# Designing a minibinder against a carboxypeptidase regulatory-like domain

The target is a carboxypeptidase regulatory-like domain-containing protein from a Gemmatimonadota bacterium, possibly just one domain of it: MSSCRLSGVVRDPSGSPVRSALVVLLPTGVGTVTGVGGEFALHLPPGRFRLQVQAAGYKWEESEELHLSRGAVVRQEIVLTPRHPAANLRPWRERLGPRASLR

The starting binder has 82 residues: MIPFERFVDQVIKGSKAALEVDRGIMAAVRGDREEVEEQLEELRKTKAFLENPAKLVEDEKQREELLQLAREYGELIDEYAQ

The target's site combines a strand surface, including Leu22, Val24, Gly29 to Val33, Gln54 and Trp60, with a nearby stretch from Arg83 to Ala87. The binder lays two helices across it. All structures and effects on binding here come from computer prediction rather than measurement.

## Round 1: alanine in place of Val11, leucine in place of Ala18

Computed binding drops sharply. In the starting design, these first-helix residues rest against the target's Leu22 and Ala56, respectively. The variant has no reliable pose, so lost contact at 11 and crowding at 18 are only possibilities. The starting design remains the current lead.

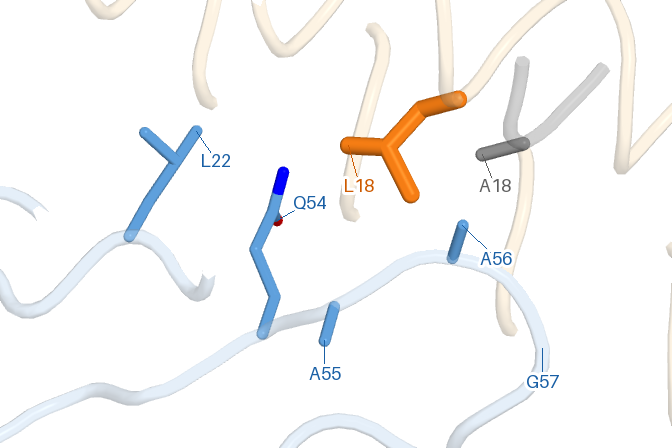
Leucine in place of Ala18 near target Leu22 and Gln54 to Gly57, with the old side chain gray, the new one orange and target residues blue. These views use one predicted model apiece and draw its polar contacts as dashes; the text counts only contacts that most of the models share.

## Round 2: histidine in place of Gly14, glutamate in place of Ala28

This pair is predicted to bind more tightly and becomes the current lead. Gly14 makes no consistent contact, whereas histidine reaches the target's Leu22, Gln54 and Ala55. Further along the first helix, Glu28 only grazes the target, as alanine did, and binder Ile25 loses contact with target Arg83 and Ala87. Filling the space at 14 is a plausible explanation, but neither replacement is tested alone.

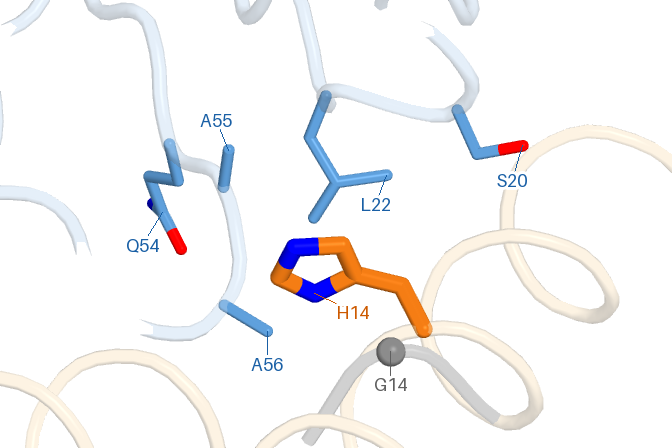
Histidine in place of Gly14, with target Leu22, Gln54 and Ala55.

## Round 3: valine in place of Phe7, histidine in place of Gln39

Predicted affinity is much lower, and the pair is dropped. Phe7 covers the target's Val30, Gly31 and Thr32, while Gln39, on the second helix, hydrogen-bonds to target Arg83. Valine probably cannot cover as much strand as a ring, but without a trustworthy pose the loss cannot be traced to either replacement.

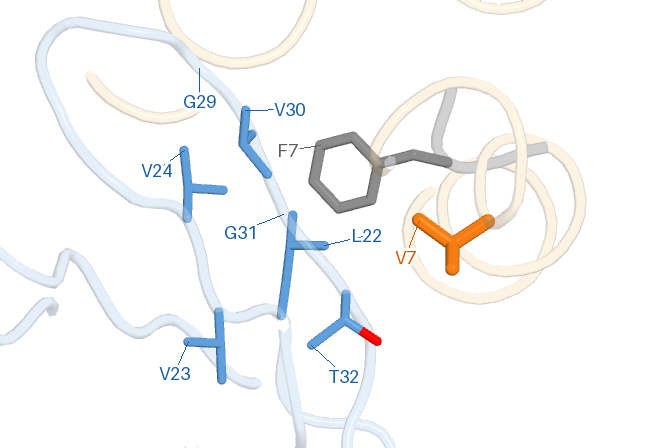
Valine in place of Phe7, beside target Leu22 to Val24 and Gly29 to Thr32.

## Round 4: serine in place of Val11

Computed binding goes down, so valine stays. Valine sits against the target's Leu22, which serine hardly reaches. A small polar side chain is a poor partner for leucine, suggesting that this hydrophobic contact matters.

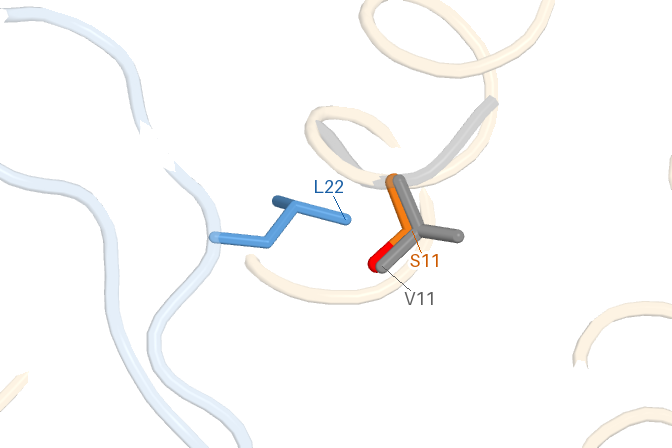
Serine in place of Val11 near target Leu22, with the old binder superimposed on the new pose.

## Round 5: methionine in place of Val11, glutamate in place of Gln39

The variant is predicted to bind more weakly and is set aside. Methionine still meets the target's Leu22, and glutamate turns the hydrogen bond with target Arg83 into a salt bridge. Both look reasonable, although binder Glu35 loses a hydrogen bond to target His84. The contacts do not identify which replacement is responsible.

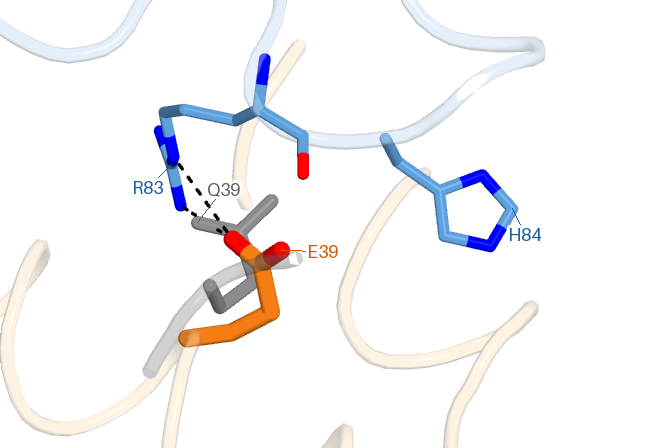
Glutamate in place of Gln39, with target Arg83 and His84.

## Round 6: tyrosine in place of Pro53

Predicted affinity is higher, making this the current lead. Proline, in the second helix, has no regular partner. Tyrosine lies against the target's Gly29 and hydrogen-bonds to its backbone, which glycine leaves accessible. The binder also gains contacts from Phe4 to target Gly29, Phe7 to target Val24 and Glu42 to target Lys59, though Phe49 leaves target Leu22. The gain probably reflects this extended interface, and removing proline may also help the helix.

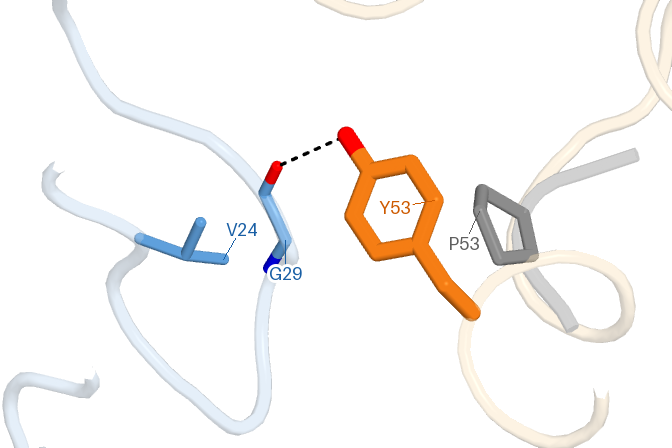
Tyrosine in place of Pro53, with target Val24 and Gly29.

## Round 7: glutamine in place of Phe7, isoleucine in place of His14

Computed binding falls steeply, and neither replacement is kept. Glutamine hydrogen-bonds to the backbone of target Gly29 and Gly31 but gives up the ring's contacts with Leu22, Val24 and Thr32. Isoleucine keeps target Leu22 while trading Gln54 and Ala55 for Val33. Binder Tyr53 also loses its hydrogen bond. The new polar bonds apparently cannot offset these losses, though the two replacements cannot be separated.

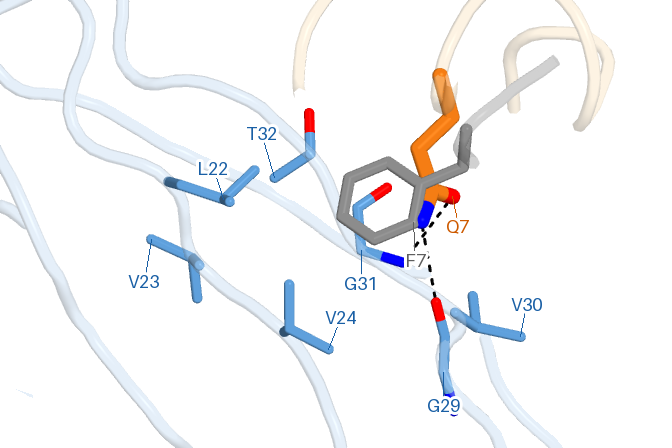
Glutamine in place of Phe7, against target Leu22 to Val24 and Gly29 to Thr32.

## Round 8: lysine in place of Glu35

Predicted affinity is essentially unchanged, and the current lead stands. On the second helix, glutamate leans against the target's His84, while lysine only brushes it. Binder Met1 picks up target His43. Tolerance of a charge reversal suggests that position 35 contributes little.

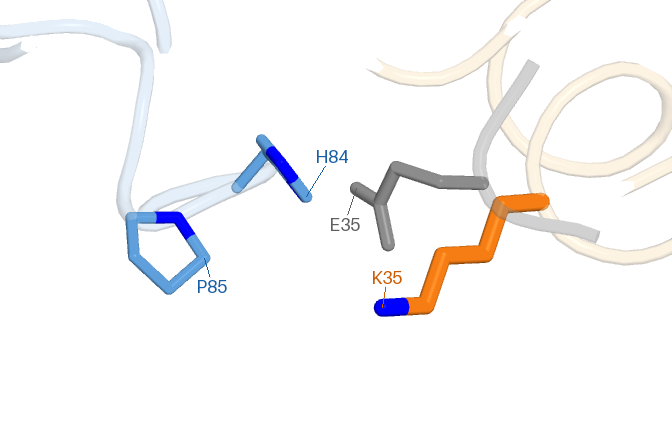
Lysine in place of Glu35, near target His84 and Pro85.

## Round 9: alanine in place of Val21, aspartate in place of Glu42

Computed binding goes down, so both are discarded. On the first helix, alanine retains only a trace of valine's contact with target Ala56. On the second, aspartate forms a salt bridge to target Arg83 but loses glutamate's contact with Lys59 and its hydrogen bond to the Trp60 backbone. Binder Phe49 also slips from target Val24 and Trp60 toward Gln52. Shortening both side chains may loosen the fit.

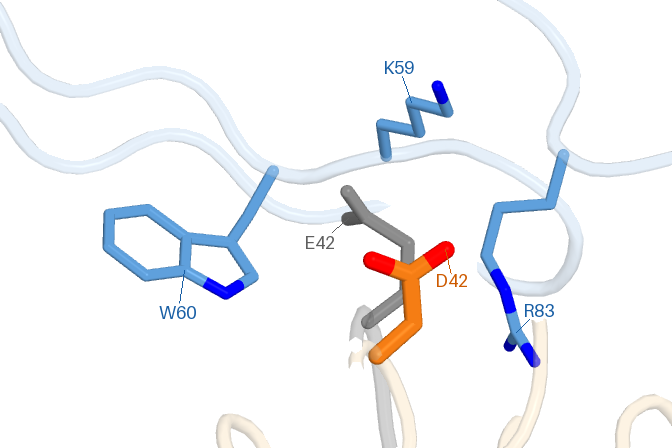
Aspartate in place of Glu42, with target Lys59, Trp60 and Arg83.

## Round 10: alanine in place of Val11, leucine in place of Tyr53

This design is predicted to bind far more weakly and is not carried forward. Alanine still touches the target's Leu22, but binder Phe7 no longer does. Leucine cannot make tyrosine's hydrogen bond and scarcely reaches target Gly29, which binder Phe4 also loses. That fits the value of Tyr53 in round 6, although the smaller residue at 11 may share the cost.

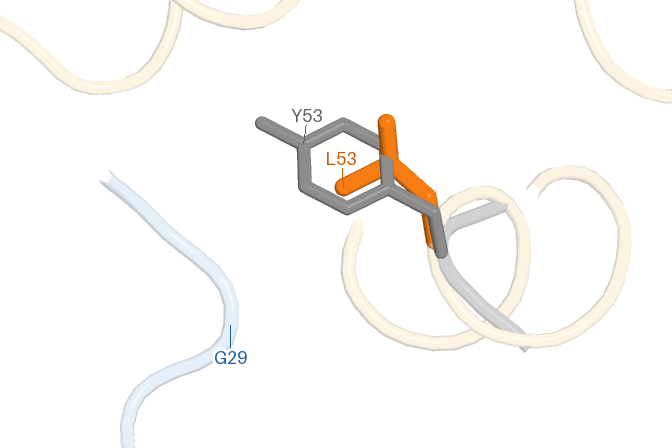
Leucine in place of Tyr53 near target Gly29, with the old binder overlaid on the new pose.

## Round 11: threonine in place of His14

Computed binding holds about level, and histidine stays. Threonine keeps the target's Leu22 but lets go of Gln54 and Ala55, while binder Ile25 regains target Arg83. Histidine's extra reach therefore seems dispensable, and touching Leu22 may be enough.

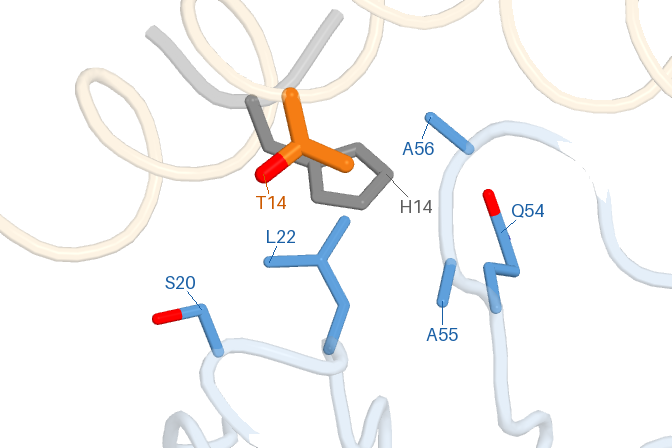
Threonine in place of His14, with target Leu22, Gln54 and Ala55.

## Round 12: asparagine in place of Gln39

There is no real change in predicted affinity, so Gln39 remains. The shorter amide rests less closely against the target's Arg83 but still hydrogen-bonds to it, which may be all this position needs.

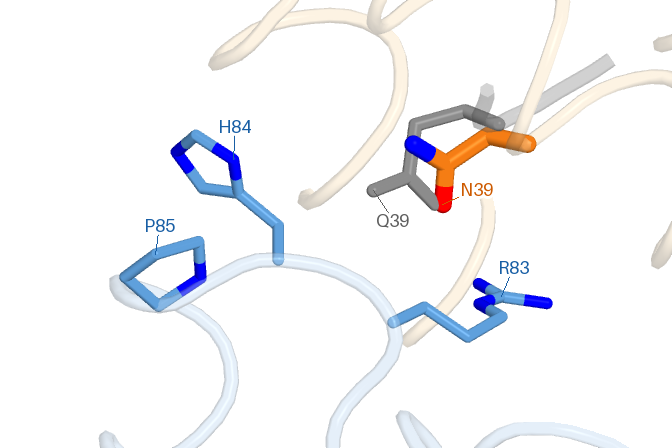
Asparagine in place of Gln39, beside target Arg83, His84 and Pro85.

## Round 13: phenylalanine in place of His14, glutamate in place of Thr46

The pair is predicted to bind about as well as the current lead, which stays. Phenylalanine matches histidine's contacts with target Leu22, Gln54 and Ala55. On the second helix, glutamate gives up threonine's hydrogen bond to target Trp60 and only skims it and Gln54. Unless the effects cancel, neither that bond nor histidine's polarity is essential.

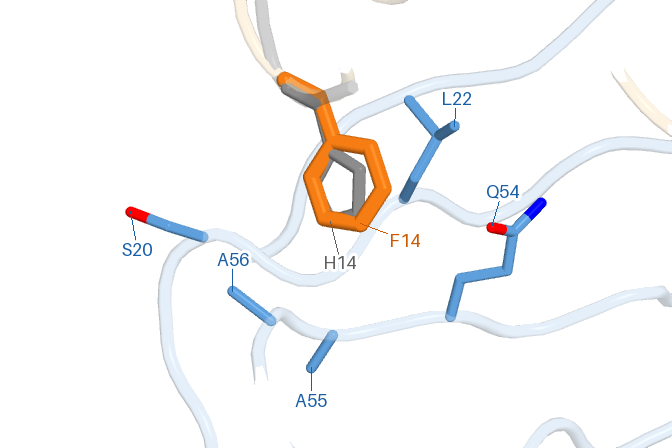
Phenylalanine in place of His14, with target Leu22, Gln54 and Ala55.

## Round 14: methionine in place of Lys45

Computed binding stays about the same, and lysine is retained. Both second-helix side chains lie against the target's Trp60. The contact probably uses lysine's hydrocarbon stem rather than its charge, so methionine can substitute.

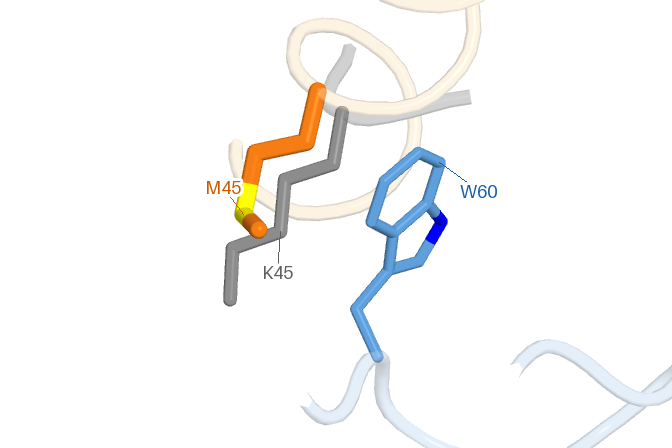
Methionine in place of Lys45, next to target Trp60.

## Round 15: threonine in place of Phe49

Predicted affinity is far lower, so Phe49 stays. Its ring projects from the second helix onto the target's Val24, Gln54 and Trp60. Threonine loses Val24 and makes only glancing contact with the others. Binder Glu42 and Thr46 also lose their hydrogen bonds to target Trp60. This single replacement suggests that the ring anchors this part of the helix.

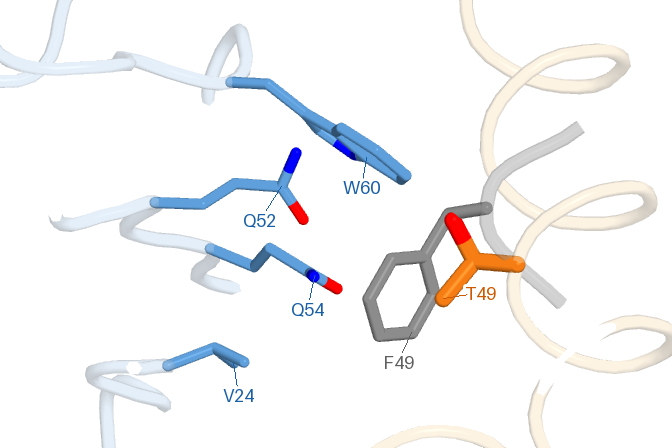
Threonine in place of Phe49, with target Val24, Gln52, Gln54 and Trp60.

## Round 16: alanine in place of Thr46

Computed binding goes up, and this becomes the current lead. Alanine exchanges threonine's hydrogen bond to the target's Trp60 for nonpolar contact. Binder Met1, Ile25 and Glu28 gain contacts with target His43, Ala87 and Ala86, respectively, while Glu42 and Lys45 lose theirs around target Lys59 and Trp60. A small, helix-favoring residue may let the binder settle better. Removing the hydrogen bond alone is an unlikely explanation, since Glu46 also lacks it in round 13.

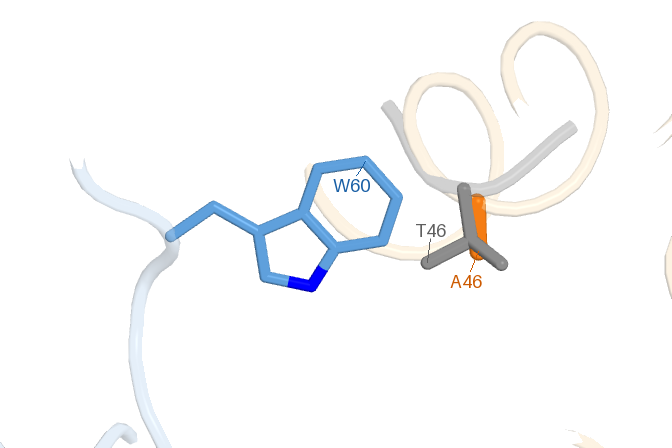
Alanine in place of Thr46, beside target Trp60.

## Round 17: arginine in place of Ala17

Predicted affinity hardly moves, and alanine is kept. From the first helix, alanine grazes the target's Trp92, while arginine grazes Ala56. Binder His14 gains a hydrogen bond to target Gln54, and Glu28 loses its contact with target Ala86. Position 17 appears peripheral.

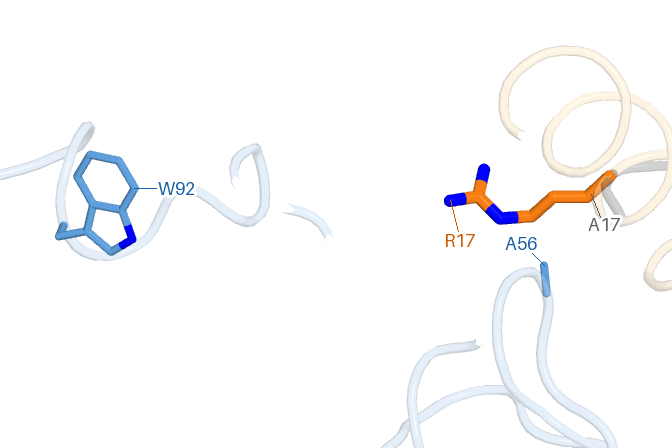
Arginine in place of Ala17, near target Ala56 and Trp92.

## Round 18: leucine in place of His14, serine in place of Ala17

Computed binding is comparable, leaving the current lead in place. Leucine keeps the target's Leu22 and swaps Gln54 and Ala55 for Ser20 and Val33. Serine only brushes target Ala56 and Trp92. Leu22 is again the common partner for position 14.

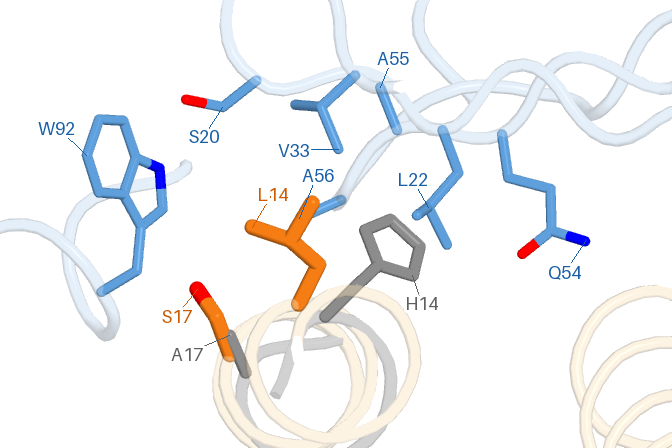
Leucine in place of His14 and serine in place of Ala17, with target Ser20, Leu22, Val33, Ala56 and Trp92.

## The best design

The round 16 design is best overall, carrying His14, Glu28, Ala46 and Tyr53. It is predicted to bind far more tightly than the start, with a confidently modelled interface.

Its sequence is: MIPFERFVDQVIKHSKAALEVDRGIMAEVRGDREEVEEQLEELRKAKAFLENYAKLVEDEKQREELLQLAREYGELIDEYAQ

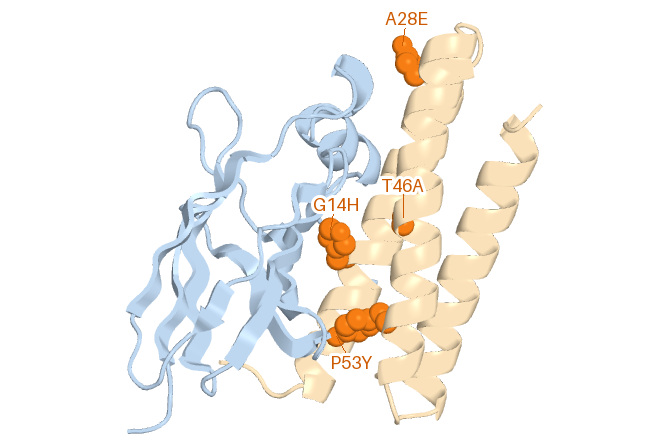
The final complex, with the target pale blue, the binder pale orange and side chains that differ from the start as orange spheres.

## What this target wants from a binder

The predictions favor aromatic coverage of the target's strands: binder Phe49 over Val24, Gln54 and Trp60, Tyr53 at the Gly29 backbone, and Phe7 across Leu22, Val24 and Val30 to Thr32. Single replacements support Phe49 and Tyr53, whereas Phe7 is changed only in pairs.

Against target Leu22, they favor valine at binder position 11 and a side chain at 14, where histidine, threonine, phenylalanine and leucine appear comparable. Beside target Trp60, alanine is preferred at 46. Near target Arg83, either amide serves at 39, and binder Asp22 keeps its salt bridge, though its importance is untested. Binder positions 17, 35 and 45 tolerate the replacements tried.

The predictions argue against shrinking the aromatic anchors, making position 11 polar, or shortening 21 and 42 together. They also caution against trading nonpolar contact for a hydrogen bond or salt bridge, since several variants gain one while computed binding falls.